Q: What is the target?

A: It is AcpK (ACP-II), a bacterial acyl carrier protein, and the binder is a nanobody. Binding effects and structures here all come from computation, with no experimental measurement behind them.

Q: Here is the target sequence: MRKEEVFEIVKGCICEVLPELNDHQFQYDDRLVDLGADSVDRADIVMKSMEALSLNIPRVELSGVKNVGELADALYAKL

And here is the starting nanobody: EVQLVESGGGLVQPGGSLRLSCTTSTSLSSIDMIGWYRQAPGKQRELVASITSIGVTRYADSMKGRFTISRDNARNTVFLEMNNLTTEDTAVYYCNAELDLYILRSLHYWGQGTQVTVSS

Co-folded model of the target and the binder:
Amino acid sequence: MRKEEVFEIVKGCICEVLPELNDHQFQYDDRLVDLGADSVDRADIVMKSMEALSLNIPRVELSGVKNVGELADALYAKL
Amino acid sequence: EVQLVESGGGLVQPGGSLRLSCTTSTSLSSIDMIGWYRQAPGKQRELVASITSIGVTRYADSMKGRFTISRDNARNTVFLEMNNLTTEDTAVYYCNAELDLYILRSLHYWGQGTQVTVSS
């Protein structure tokens, strides 16, 4: 699986939780909180992203992730 | 630590309006998201509206354009303008400040709440 494909999957999961972002042009350094995701939304996005990638990563291993690009990179690194 | 003080609650007739204020002890620009929540007796606390540090707003579907959230950075205050109130809007309204350290880890601070009562 390519790095770009992981980013597209993460974007899809974000839009599933926050449909108002379907037309948003995601940037690597976008913070989900800035886009309107509260802490429950963000946990859901991470969980859906892991499920879509067939990953089961403990939350503590993602504890340093700050933005959408870093989330995609962290998930890619575990494939 | 962020301290939050809500004000503006009270008794209002159906169809009436109130403006709630939430004043923060720190600069609003240092707070990633401010949210208004409410809790009616016997119900779970629910989101009413939120606003991010860059001005993105969200509203619960049940508000149907009756409520407006806004911010005044100079006064460290977030407002909730509530119009066309009904008895179903009766609740304690809470202000919440979220500081997002990481995508999965954030700090939340709550005010003490302000009572809104809509009664004929």

Where do they meet?

A: Numbering each chain sequentially, rather than by an antibody scheme, the site spans target helices and neighbouring loops. The binder's CDR1 and CDR2 lie mainly along the target stretch from Arg31 to Asp41, while CDR3 reaches across target Arg42 and Val46 to the loop from Ser63 to Lys66.

Q: Binder Met33, in CDR1, rests against target Val33, Gly36 and Asp38. Is the Met33→Leu variant predicted to bind less well than the starting design?

A: Yes, weaker binding is predicted. Leucine keeps only the Asp38 contact, perhaps because its branched side chain lacks methionine's reach.

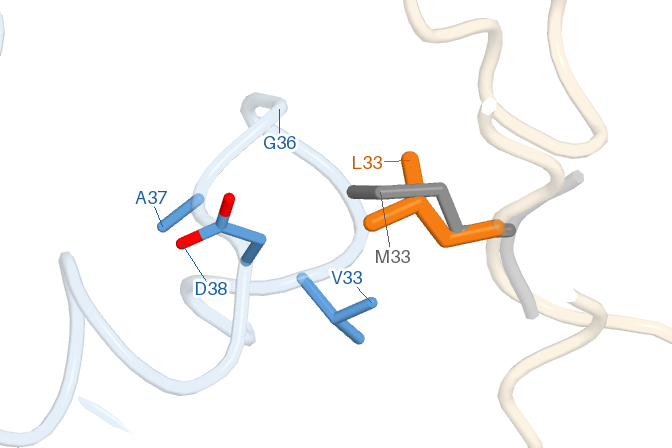
Met33→Leu beside target Val33, Gly36 and Asp38, with the old side chain gray, the new one orange and target residues blue. Only one of the repeated predictions is pictured each time, with dashes for its possible hydrogen bonds; some don't hold up in repeat predictions, and the text doesn't count them.

Q: Binder Arg58, in CDR2, forms salt bridges with target Glu20 and Asp41, and both touches Gly36 and hydrogen-bonds to its backbone. Would Arg58→Asn be expected to hold the target more firmly?

A: No, far less firmly, by prediction, and no reliable bound arrangement emerges. Short, neutral asparagine cannot form those salt bridges, which probably help anchor the binder.

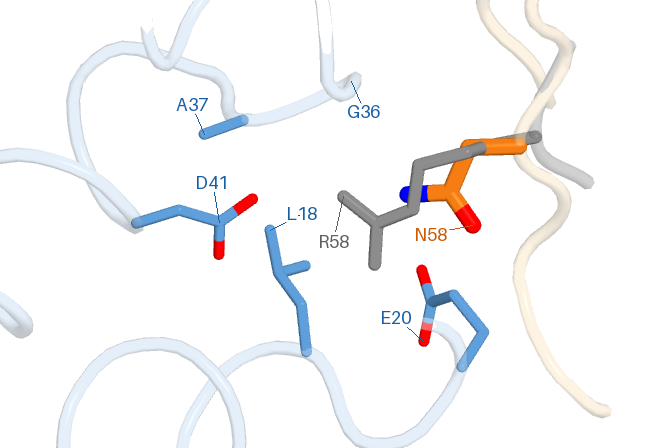
Arg58→Asn with target Glu20, Gly36 and Asp41.

Q: Binder Leu104, in CDR3, nestles against target Ala43, Val46, Arg59 and Leu62. Would Leu104→Gln be worth keeping?

A: No, predicted binding declines. Glutamine touches Val46 and makes a backbone hydrogen bond with Arg59, but loses Ala43 and Leu62. A polar amide seems a poor match for this largely hydrophobic patch.

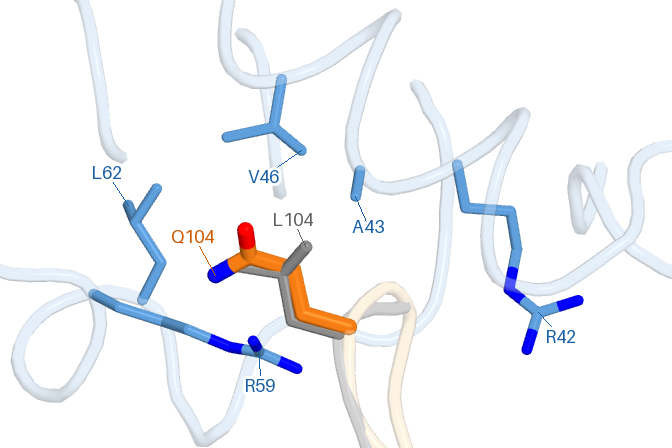
Leu104→Gln with target Ala43, Val46, Arg59 and Leu62.

Q: Binder Ile103 sits against target Leu32, Arg42, Val65 and Leu71, with backbone hydrogen bonds to Arg42 and Val65. Is Ile103→Tyr expected to bind less well?

A: Yes, weaker binding is expected. Tyrosine only grazes target Leu62, Ser63 and Val65, and both hydrogen bonds disappear. Despite new polar contacts elsewhere, binder Tyr102 and Ser106 also lose partners. The ring is probably too bulky for isoleucine's niche and displaces the loop.

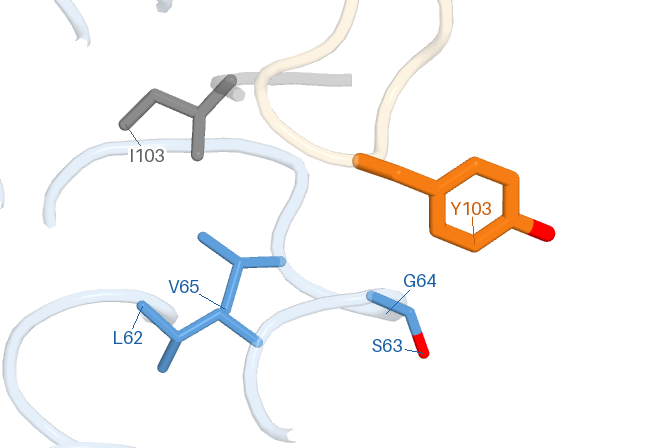
Ile103→Tyr near target Leu62, Ser63 and Val65, with the old binder laid onto the new pose.

Q: Binder Arg105, also in CDR3, has no lasting contact with the target. Would Arg105→Phe give a firmer predicted hold?

A: Yes, a firmer hold is predicted, and this variant becomes the best design so far. Phenylalanine makes no lasting contact either. Elsewhere, binder Asp100 gains a salt bridge to target Arg31, while binder Tyr102 leaves target Val65. An effect on the loop's shape is possible, but the contacts don't settle the cause.

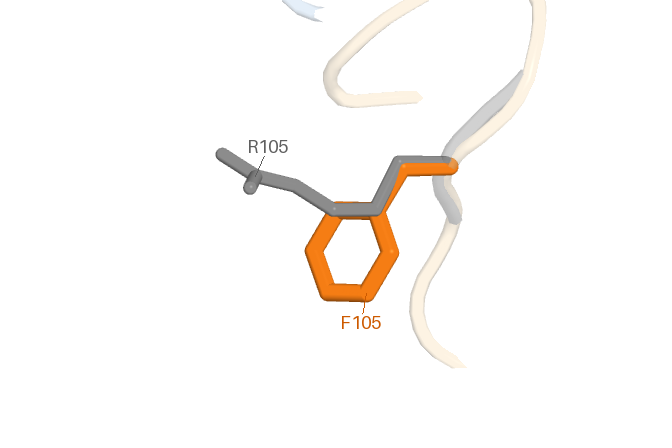
Arg105→Phe, with no target residue close enough to be drawn.

Q: With Phe105 carried forward, binder Leu104 still meets target Ala43, Val46, Arg59 and Leu62, and has a backbone hydrogen bond to Arg59. Is Leu104→Phe worth adopting?

A: No, predicted binding falls sharply. Phenylalanine touches the same residues, but the hydrogen bond goes, as does the bridge from binder Asp100 to target Arg31, while a few contacts form elsewhere. The rigid ring may fit awkwardly, though the contacts hardly explain so large a drop.

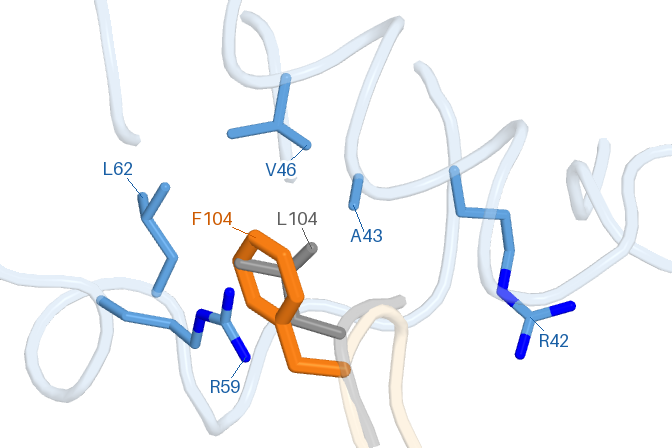
Leu104→Phe with target Ala43, Val46, Arg59 and Leu62.

Q: Binder Asp100, in CDR3, forms salt bridges with target Arg31 and Arg42 and touches Val33. Is Asp100→Tyr predicted to bind less well than the best design so far?

A: No, better binding is predicted, so Tyr100 is carried forward alongside Phe105. Tyrosine lies against target Arg31, Val33, Arg42 and Lys66, and hydrogen-bonds to the Lys66 backbone. Binder Ile103 gains packing on target Arg42 and Val46, although binder Tyr102 loses Lys66. Aromatic rings pack well against long basic side chains, which plausibly outweighs the lost salt bridges.

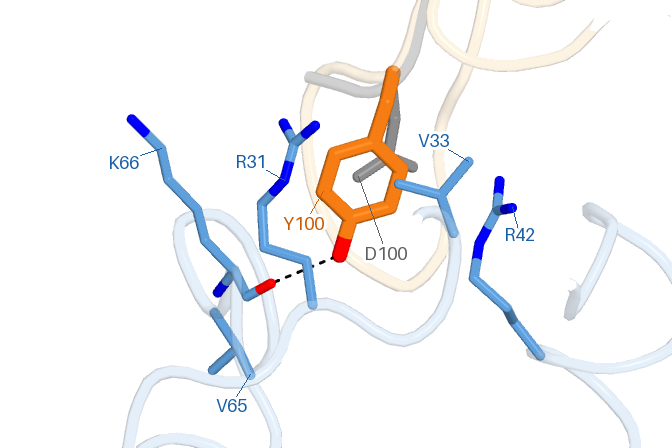
Asp100→Tyr with target Arg31, Val33, Arg42 and Lys66.

Q: Binder Ser53, in CDR2, just brushes target Asp34. Would Ser53→Ala tighten the modelled hold?

A: No, the modelled hold is about as firm as before, so serine stays. Alanine has no lasting contact, while binder Thr52 gains a hydrogen bond to the Asp34 backbone. The serine hydroxyl apparently contributes little.

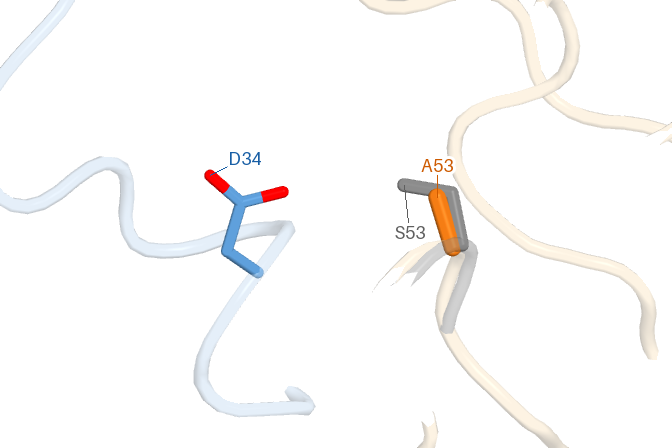
Ser53→Ala beside target Asp34.

Q: Binder Met33 still touches target Val33, Gly36 and Asp38. With Phe105 and Tyr100 present, would Met33→Leu be worth keeping?

A: Not especially; predicted binding barely changes, and methionine remains. Leucine again touches only Asp38, and binder Ile54 loses contact with target Asp34. The revised CDR3 may make methionine's reach less important, but the contacts don't show why the earlier penalty fades.

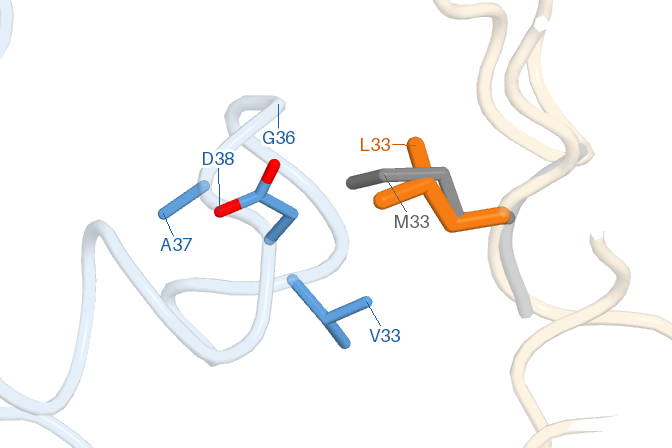
Met33→Leu in the updated design, with target Val33, Gly36 and Asp38.

Q: Binder Leu104 retains its contacts with target Ala43, Val46, Arg59 and Leu62. Would Leu104→Glu be expected to bind less well?

A: Yes, weaker binding is expected. Glutamate forms a salt bridge with Arg59 and touches it and Val46, but loses Ala43, Leu62 and the backbone hydrogen bond. As with glutamine, a polar group seems unable to replace the hydrophobic packing, even with an opposite charge nearby.

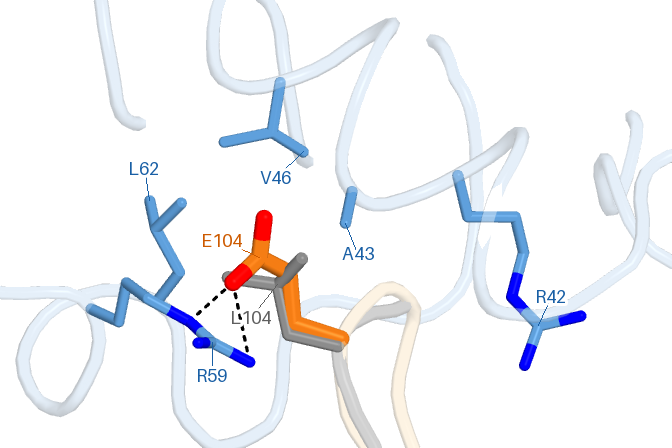
Leu104→Glu with target Ala43, Val46, Arg59 and Leu62.

Q: Binder Ser30, in CDR1, makes no persistent target contact. Is Ser30→Asp predicted to hold on more firmly?

A: No, about as firmly as before, by prediction, and the mutation is not retained. Aspartate finds no partner either, so its charge probably has little to act on.

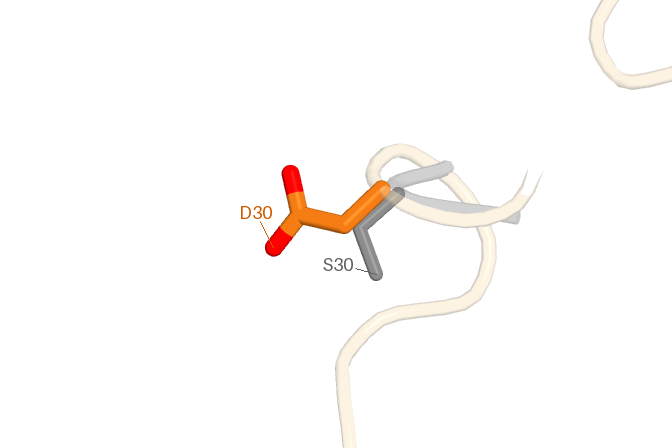
Ser30→Asp, with no target residue near enough to be drawn.

Q: Binder Arg58 now touches target Leu18, in addition to its links with Glu20, Gly36 and Asp41. Would Arg58→Asn be worth adopting in this design?

A: No, predicted binding declines, though less steeply than before. Asparagine keeps only the hydrogen bond to the Gly36 backbone, and CDR3 contacts rearrange around target Val65 and Lys66. The missing salt bridges are again the likely cost, perhaps cushioned by the revised CDR3.

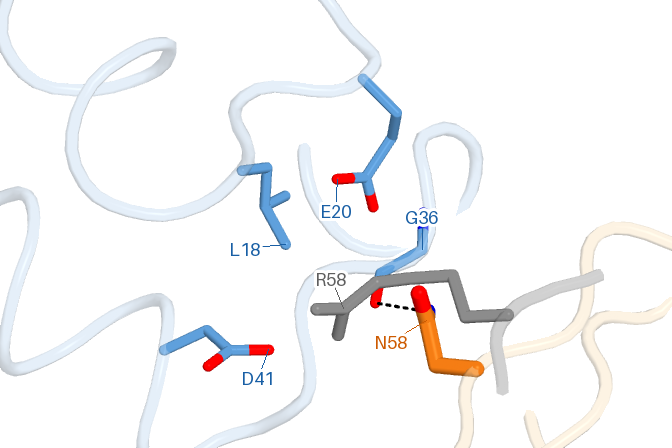
Arg58→Asn in the updated design, with target Leu18, Glu20, Gly36 and Asp41.

Q: Binder Tyr102, in CDR3, lies against target Ser63 and Gly64. Is weaker binding predicted for Tyr102→His?

A: No, comparable binding is predicted, and tyrosine stays. Histidine keeps just the Ser63 contact. Binder Thr52 gains a hydrogen bond to the target Asp34 backbone, and binder Ile103 loses its packing on target Arg42. The full tyrosine ring seems dispensable.

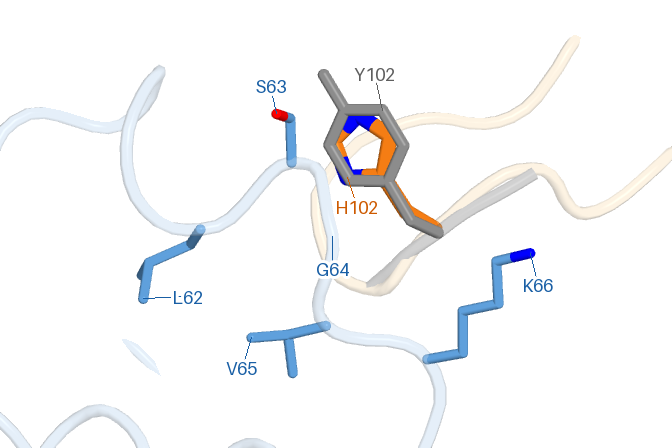
Tyr102→His with target Ser63, Gly64, Val65 and Lys66.

Q: At that same position beside target Ser63 and Gly64, would Tyr102→Asp be expected to give a firmer hold?

A: No, the computed hold is much the same, so the best design so far stands. Aspartate touches Gly64 and hydrogen-bonds to its backbone. The Thr52 and Ile103 changes recur, and binder Leu101 gains a backbone hydrogen bond with target Lys66. Tolerance of such different side chains suggests a fairly exposed position.

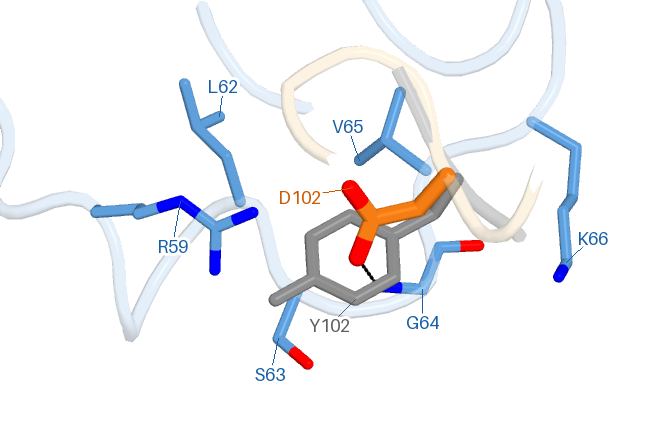
Tyr102→Asp with target Ser63, Gly64, Val65 and Lys66.

Q: Binder Ile103 now contacts target Leu32, Arg42, Val46, Val65 and Leu71, with its backbone hydrogen bonds intact. Would Ile103→Asp be worth keeping?

A: No, predicted binding drops steeply, and the binder cannot be placed with confidence. Burying a carboxylate among mostly hydrophobic residues is probably costly, even with Arg42 close by.

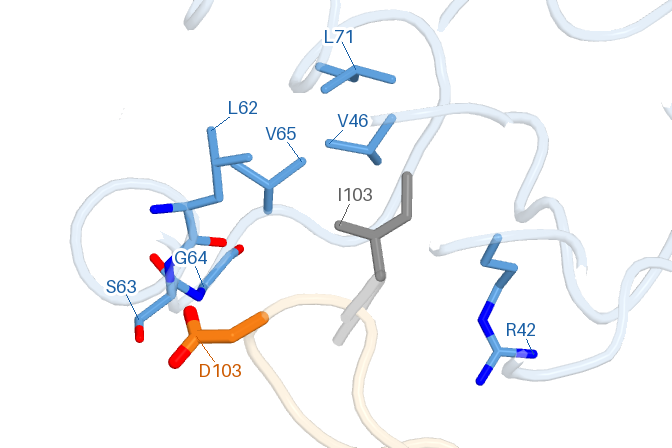
Ile103→Asp laid onto the earlier design's pose, with target Arg42, Val46, Val65 and Leu71.

Q: Binder Leu104 occupies the patch formed by target Ala43, Val46, Arg59 and Leu62. Is Leu104→Tyr expected to bind less well?

A: Yes, weaker binding is expected. Like phenylalanine, tyrosine touches the same residues but loses the backbone hydrogen bond to Arg59. A flat ring probably fits less well than leucine's compact branches.

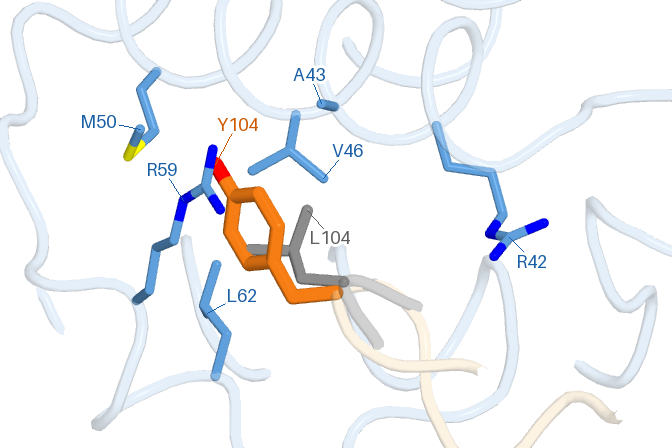
Leu104→Tyr with target Ala43, Val46, Arg59 and Leu62.

Q: Which design comes out best overall?

A: The one combining Arg105→Phe and Asp100→Tyr. It is predicted to bind far better than the starting nanobody, with a confidently modelled interface.

Its sequence is: EVQLVESGGGLVQPGGSLRLSCTTSTSLSSIDMIGWYRQAPGKQRELVASITSIGVTRYADSMKGRFTISRDNARNTVFLEMNNLTTEDTAVYYCNAELYLYILFSLHYWGQGTQVTVSS

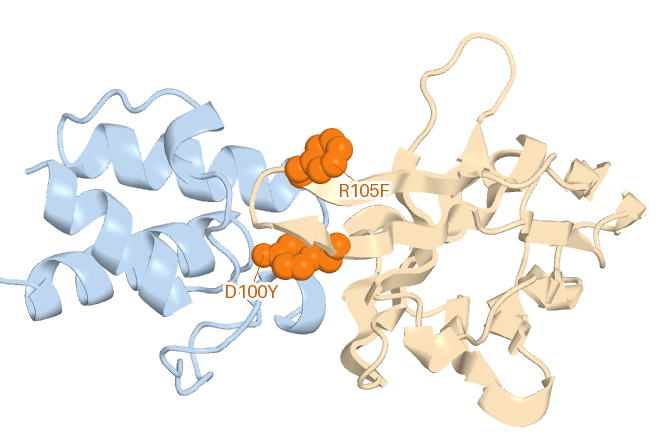
The whole final complex, with the target pale blue, the binder pale orange and the side chains that differ from the start as orange spheres.

Q: What does this target want from a binder?

A: The predictions favor compact, branched hydrophobic side chains at binder positions 103 and 104: isoleucine against target Leu32, Val46, Val65 and Leu71, and leucine against target Ala43, Val46, Arg59 and Leu62, each with its backbone hydrogen bonding preserved. They also favor a long, positive arginine at binder position 58, bridging target Glu20 and Asp41.

At binder position 100 they prefer tyrosine to aspartate, packed among target Arg31, Val33, Arg42 and Lys66. At 105 they prefer phenylalanine to arginine, apparently for indirect reasons. Methionine is the safer choice at binder position 33, while 30, 53 and 102 tolerate the changes tried. The predictions argue against aromatic rings or acidic groups at 103 and 104, a polar amide at 104, and giving up the salt bridges of Arg58.